A binder for this site on BcsD, a cellulose biosynthesis protein from Asaia, has to cover a largely helical surface where nonpolar side chains lie beside charged and polar ones. The starting design is a 68-residue minibinder that meets it with helices 1 and 3. All structures and binding effects here are computed predictions, not experimental results.

Target: MISPDFSLFIHSLATELELQAGAEESDALLFSIGKRVAARLPLPHCHTTASFELECNAILALIGWGRIALEYDPQKNILHLYINDHPQVGALGKPVGTWFASFYAGALTAWFAQTGETVTLRHVTAASGNGLAFAVDARD

Starting binder and first baseline: NNDEEIEEEFEKLMSKMIELFKNGGTADEMEELLKEMEKLVEKSGSSFFVVMLAILEELVEFLKKKNQ

Backbone model:
């Protein structure tokens, strides 16, 4: 199986979109792309947080786009979602900007919806590591 | 070999898409890229190219709406 490095292409494309349409519209486009990818690569049936994490990671591994980890904080009743090893292109391997976060937010929101959960992924600052972090806000 | 041909075709399609974004492309040119990408998906049978097709489909829809 061939798995070309897509990161350079998507970052180049996102850069052109920001120049031509601005950051807000580029974020919206990336969110929509994430939803479409999730629709084309749907999850199998998932009953638990652990199975959701496993199946999302199986799909992400097929395209080489990192991995997720879900961590529940019982003190604050907050479910956190961390993304590590996401594609890195540009500035000497440090290209992680908020624009790429919107793709993950779109895909994961749609994958959660496939399990019957309507969520909002609120971008938060990762305390450590080189990844992205979200708080998972359930609606209803 | 077949894998190398598929990779070369993919890189050419991606270069064409970036060029159309930079220089301005028509809806017909963008639909032609989608058609070629669909053929590449069929030839490869790869989940990676299914993802690439999904990405290109969304981008084409975006550019078509922008041109209206």
């Amino acid at each position: 199986m061939i798995s070309p490095d897509f990161s350079l292409f998507i970052h180049s494309l996102a850069t052109e979109l920001e120049l031509q349409a601005g950051a807000e519209e580029s974020d919206a486009l990336l969110f929509s792309i994430g939803k479409r990818v999730a629709a084309r690569l749907p999850l199998p049936h998932c009953h638990t947080t652990a199975s959701f994490e496993l199946e999302c990671n199986a799909i992400l591994a097929l395209i080489g786009w990192g991995r997720i980890a879900l961590e529940y904080d019982p003190q604050k009743n907050i479910l956190h979602l961390y993304i590590n090893d996401h594609p890195q292109v540009g500035a000497l391997g440090k290209p992680v900007g908020t624009w790429f976060a919107s793709f993950y937010a779109g895909a994961l929101t749609a994958w959660f919806a496939q399990t019957g959960e309507t969520v909002t992924l609120r971008h938060v600052t990762a305390a450590s590591g080189n990844g992205l972090a979200f708080a998972v806000d359930a609606r209803d | 070999n077949n894998d190398e041909e598929i990779e070369e075709e993919f890189e050419k399609l991606m270069s064409k898409m970036i060029e159309l974004f930079k220089n301005g492309g028509t809806a017909d040119e963008m639909e032609e890229l989608l058609k070629e990408m669909e053929k590449l998906v069929e030839k490869s049978g790869s989940s990676f190219f299914v993802v690439m097709l999904a990405i290109l489909e969304e981008l084409v829809e975006f550019l078509k709406k922008k041109n209206q």

The first candidate carries M52L and E57Q. In helix 3, binder Met52 rests against target Phe6, while Glu57 forms salt bridges with target Arg36 and Arg40. The substitutions reduce predicted affinity and are dropped. No reliable pose emerges, so the loss of charge pairing is only a possible cause.

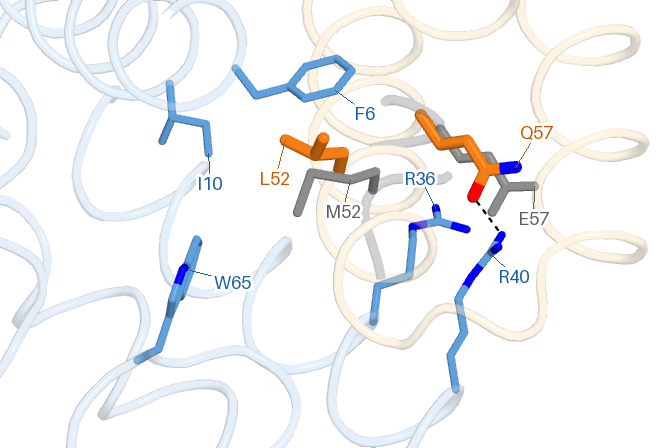
M52L and E57Q near target Phe6, Arg36 and Arg40, with old side chains gray, new ones orange and target residues blue. These views use one predicted model apiece and draw its polar contacts as dashes; the discussion ignores those that don't recur across predictions.

E7L and K22R alter helix 1, where Glu7 grazes target Ile2 and Pro4 and Lys22 touches target Glu16. They render the binder neither more nor less potent in the prediction, and the baseline stays. Leu7 now packs against the residues Glu7 grazed, and Arg22 forms a salt bridge with target Glu16, but these gains bring no evident benefit.

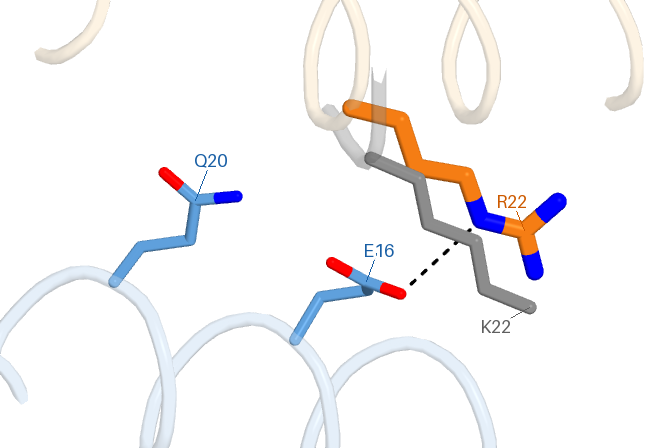
K22R beside target Glu16 and Gln20.

F21Q comes with E61Y. Binder Phe21 touches target Leu13 and Leu17 and makes a backbone hydrogen bond to target Gln20; binder Glu61 has no steady partner. Relative to the baseline, the pair greatly weakens the modelled association and is discarded. The candidate cannot be placed confidently, leaving each mutation's share unclear.

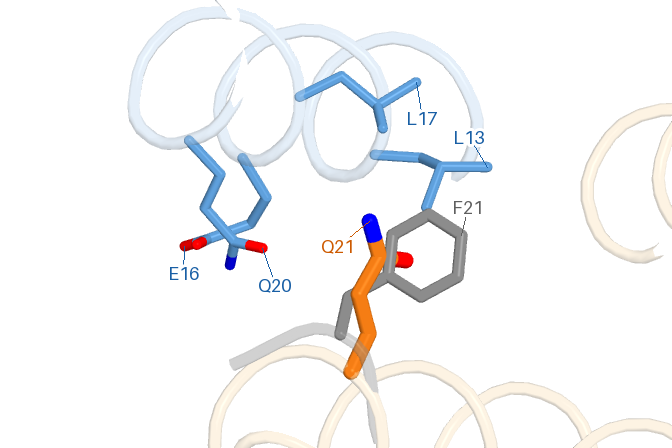
F21Q laid onto the earlier pose, near target Leu13, Leu17 and Gln20.

Next are S47A and I55M. Binder Ser47 barely reaches target Leu41 and Leu62, and Ile55 lies against target Phe6 and Ile33. Placed in the baseline, the mutations shift predicted binding favorably, and both are kept. Ala47 settles on target Leu62 and Met55 retains target Ile33, while target Phe6 trades binder Met52 for Phe10. A small nonpolar residue may suit the leucine patch better than a hydroxyl, though neither mutation is tested alone.

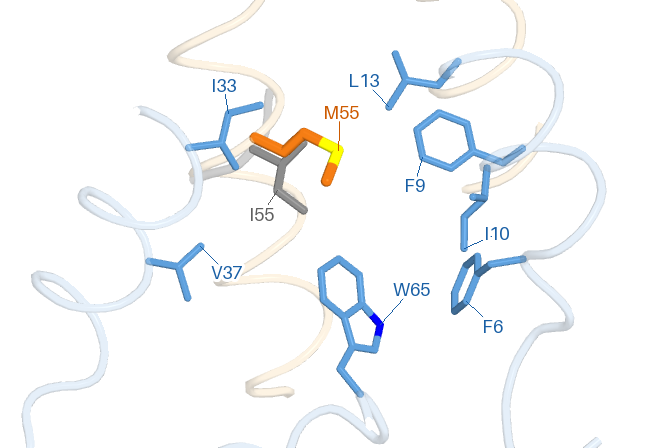
I55M among target Phe6, Leu13, Ile33 and Trp65.

I18L and F21I follow. In this baseline, binder Ile18 contacts target Ser12 and Leu13, and Phe21 contacts target Glu16, Leu17 and Gln20. The binder bearing both is predicted to engage more tightly and becomes the baseline. Leu18 adds target Phe9, Ile21 keeps only target Glu16, and binder Leu63 picks up target Gln20. Helix 1 may simply fit better with these aliphatic shapes.

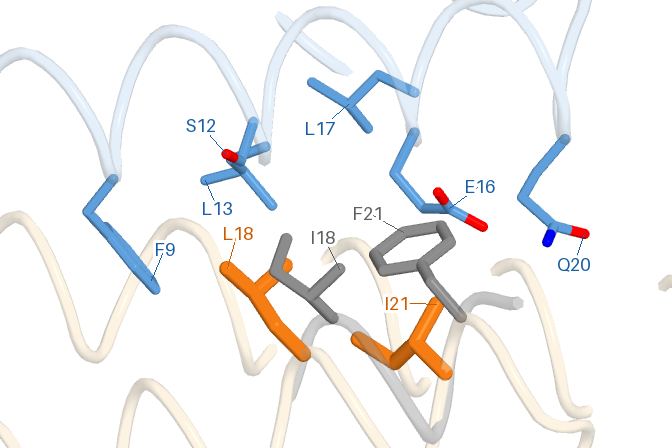
F21I and I18L along target Phe9, Ser12, Leu13 and Glu16.

M14I and L59Y replace binder Met14, which touches target Phe6 and Phe9, and Leu59, which touches target Leu17. The substitutions lower computed affinity and are set aside. Ile14 loses target Phe6. Tyr59 keeps its partner, but binder Phe62, Leu63 and Lys66 lose contacts with target Gln20, suggesting that the larger ring displaces the end of helix 3.

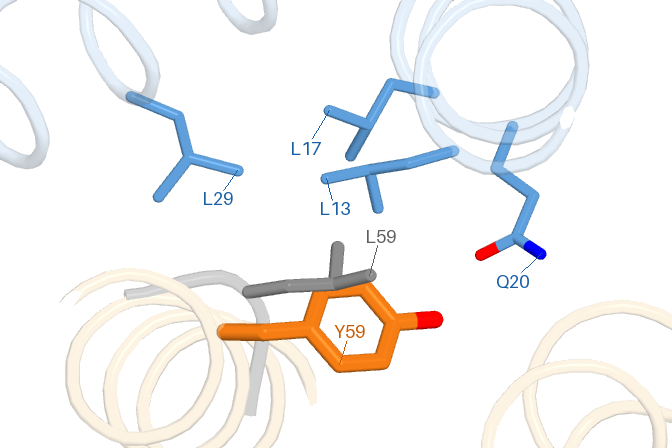
L59Y near target Leu17, Gln20 and Leu29.

V51A is paired with M55K. Binder Val51 meets target Val37, Ile63 and Trp65, and Met55 now meets target Leu13, Ile33 and Trp65. The mutations render the binder far less potent in the model, so the baseline stands. There is no dependable pose, but burying a lysine charge among nonpolar residues is a likely cost.

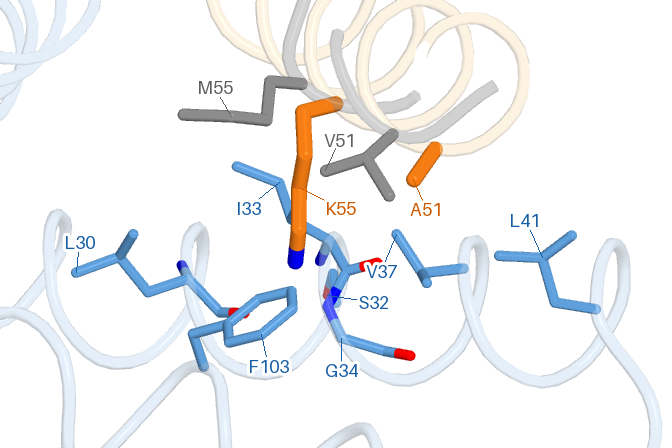
M55K and V51A laid onto the earlier pose, by target Ile33, Val37 and Leu41.

A47L and F48Y change neighbors in helix 3: Ala47 sits on target Leu41 and Leu62, and Phe48 on target Ile2, Phe6 and Ile63. Compared with the baseline, the predicted association is much weaker, and neither is retained. Leu47 holds the same partners, whereas Tyr48 only brushes target Phe6 and Ile63. Either the added hydroxyl or the extra bulk next door could unseat the ring.

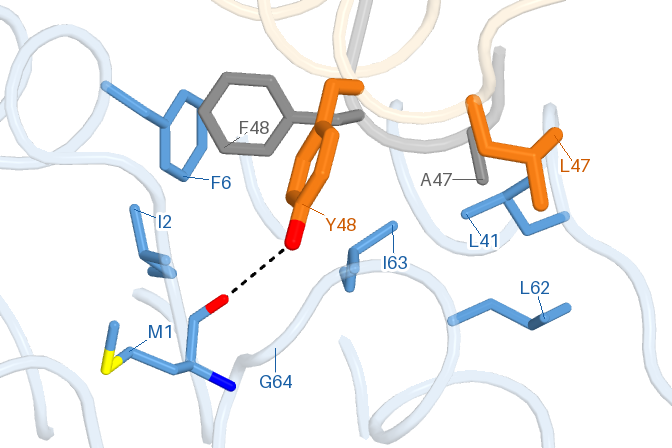
F48Y and A47L with target Phe6, Leu41, Leu62 and Ile63.

L63T and K66M both concern target Gln20, which binder Leu63 leans on and Lys66 hydrogen bonds to. Introduced into the baseline, they shift computed binding unfavorably and are dropped. Neither new residue keeps a steady contact. Threonine is shorter and methionine's side chain cannot donate a hydrogen bond, so the helix end probably loses its hold.

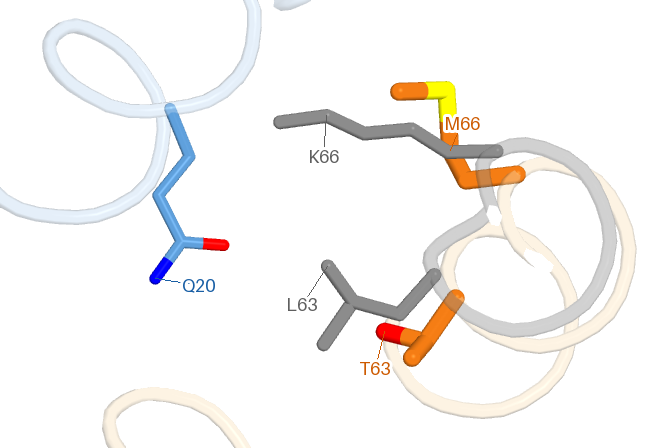
K66M and L63T beside target Gln20.

In the candidate with A54W and E58L, the mutations replace Ala54, which touches target Arg36, and Glu58, which pairs with that arginine and contacts target Ser32 and Ile33. This binder is expected to engage far less tightly than the baseline and is rejected. Without a trustworthy pose, crowding by tryptophan and a lost salt bridge remain plausible guesses.

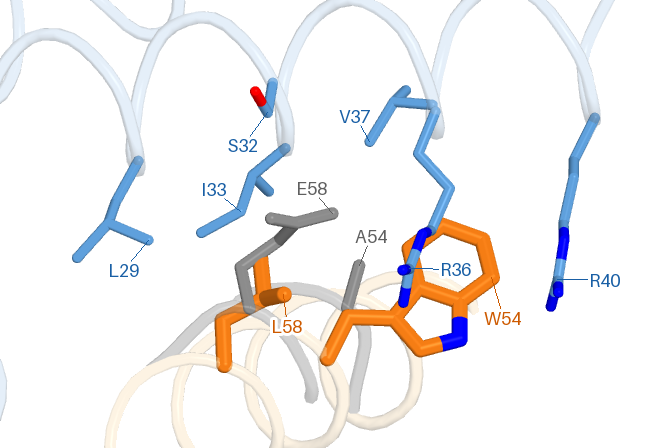
E58L and A54W near target Ser32, Ile33 and Arg36.

V51A returns, now with L59V. Binder Val51 contacts target Val37, Ile63 and Trp65, and Leu59 contacts target Leu17. The substitutions enhance predicted affinity, giving a new baseline. Of those partners only Trp65 is lost. Binder Ala54 gains target Val37, Lys66 forms a salt bridge with target Glu25, and the Ile21 backbone bonds to target Gln20. Smaller side chains may let helix 3 seat better, and the result points to M55K as the earlier liability.

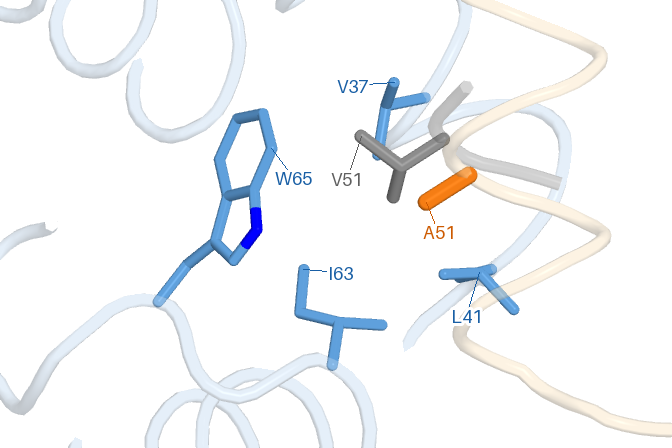
V51A among target Val37, Leu41, Ile63 and Trp65.

E7L is next combined with M14L. Binder Glu7 has no stable contact here, and Met14 lies on target Phe6 and Phe9. The pair leaves modelled potency about the same and is not adopted. Leu14 keeps both rings and Leu7 reaches target Phe6, while binder Lys66 loses its bond to the target Gln20 backbone. Leucine appears to be an adequate stand-in for this methionine.

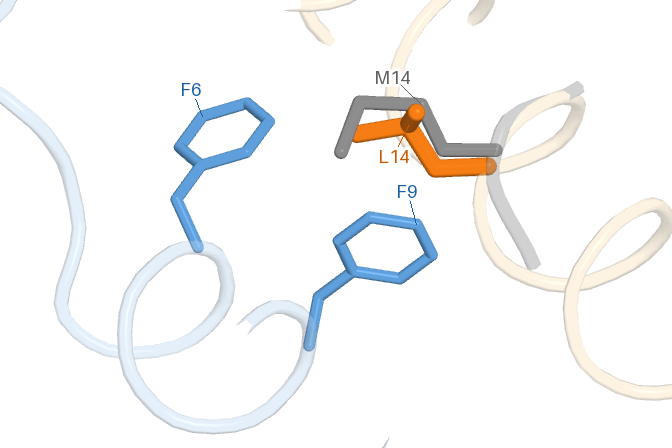
M14L against target Phe6 and Phe9.

M52K and E58Q replace binder Met52, now on target Trp65, and Glu58, salt-bridged to target Arg36. Relative to the baseline, they sharply weaken the computed association and are discarded. Lys52 finds no steady partner, Gln58 keeps its packing but offers the arginine a neutral hydrogen bond, and helix 1 sheds contacts. Lost nonpolar contact and lost charge pairing may both contribute.

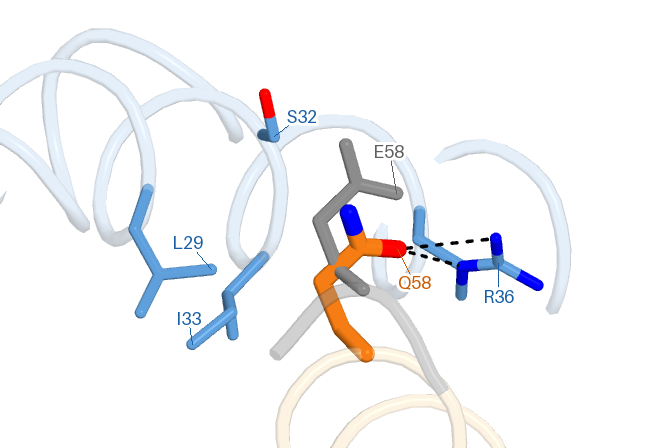
E58Q beside target Ser32, Ile33 and Arg36.

E11N accompanies A54E. Binder Glu11 touches target Phe6, and Ala54 touches target Arg36 and Val37. Placed in the baseline, the mutations shift predicted binding unfavorably, and neither is kept. Glu54 bridges to target Arg36 and Arg40 but leaves Val37, Asn11 disengages, and binder Ala47 and Met52 lose packing. The new salt bridges apparently do not repay those losses.

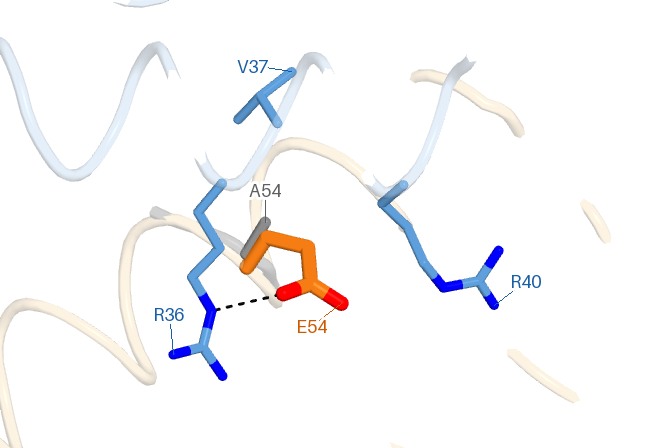
A54E with target Arg36, Val37 and Arg40.

E58F and E61L replace binder glutamates that both now pair with target Arg36. The binder bearing them engages far less tightly in the model, and the baseline holds. Phe58 spreads over target Leu29, Ser32, Ile33 and Arg36, while Leu61 scarcely reaches the arginine. Broader nonpolar contact seems a poor replacement for complementary charge here.

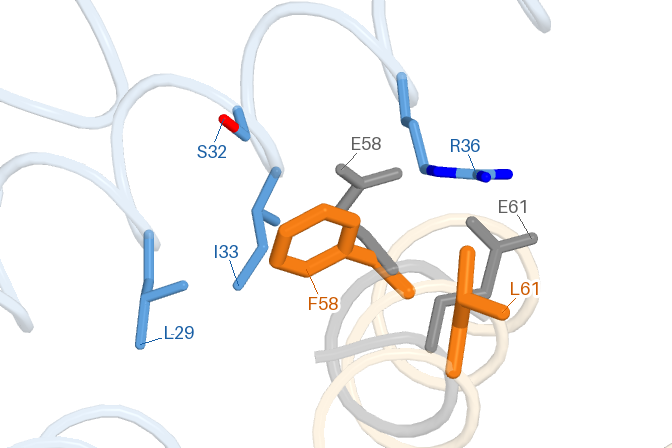
E58F and E61L near target Leu29, Ser32, Ile33 and Arg36.

A51E and E61K change binder Ala51, nestled against target Val37 and Ile63, and Glu61, paired with target Arg36. The substitutions reduce expected affinity and are dropped. Glu51 gains a hydrogen bond to target Trp65, but Lys61 puts a positive charge near the arginine. Repulsion, or the cost of stripping water from Glu51, may outweigh that bond.

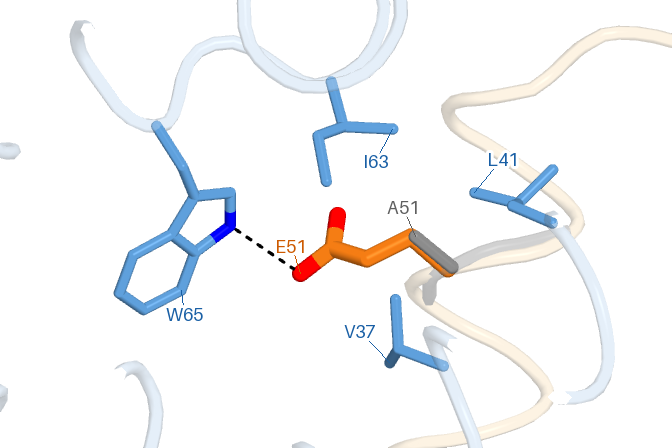
A51E among target Val37, Ile63 and Trp65.

V50T comes with L63F. Binder Val50 rests on target Arg40 and Leu41, and Leu63 now only skims target Gln20. The mutations render the binder about equally potent by prediction, so the baseline is unchanged. Phe63 packs against target Leu17 and Gln20, while Thr50 loses target Arg40 and binder Glu61 loses its salt bridge. Gains and losses may cancel.

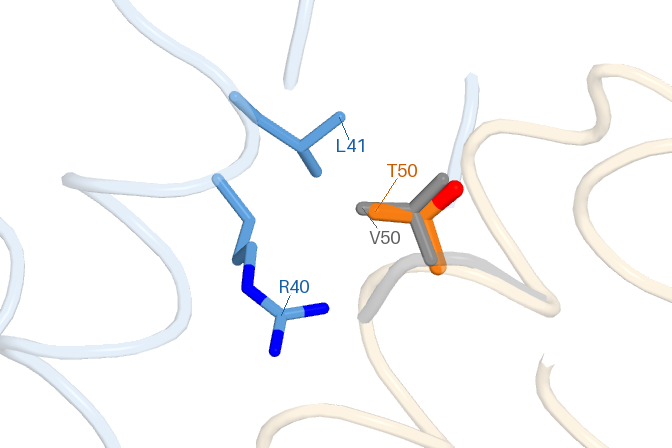
V50T beside target Arg40 and Leu41.

The best design overall carries I18L, F21I, S47A, V51A, I55M and L59V. It is predicted to bind far better than the start, with a confidently modelled interface.

Final binder: NNDEEIEEEFEKLMSKMLELIKNGGTADEMEELLKEMEKLVEKSGSAFFVAMLAMLEEVVEFLKKKNQ

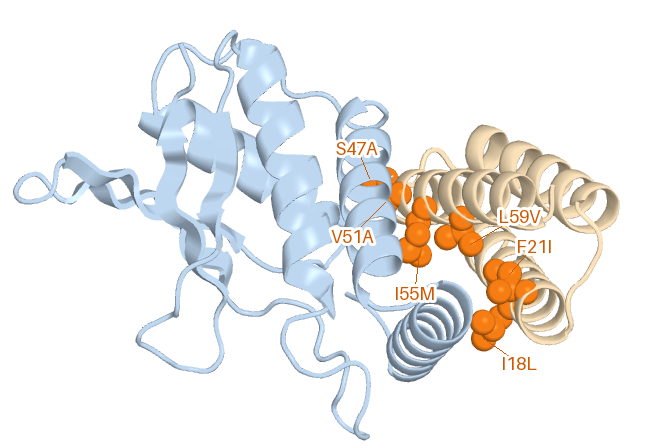
The final complex, with the target pale blue, the binder pale orange and side chains that differ from the start as orange spheres.

The predictions favor a nonpolar binder face with closely matched side-chain sizes. On helix 1, Met14 (or leucine) and Leu18 cover target Phe6, Phe9 and Leu13, with Ile21 farther along. On helix 3, alanines at 47, 51 and 54 fit against the target's Val37, Leu41, Leu62 and Ile63. Larger binder residues Phe48, Met52 and Met55 reach target Phe6, Trp65 and Ile33, while binder Val59 and Phe62 cover target Leu17 and Leu29.

Beside that face, the models favor binder glutamates at 57, 58 and 61 around target Arg36 and Arg40, and binder Lys66 near target Gln20 and Glu25. They disfavor candidates that remove those charges, put charge at 51, 52, 54 or 55, or add bulk at 47, 54 or 59. Because the mutations come in pairs, each single-position preference remains an inference.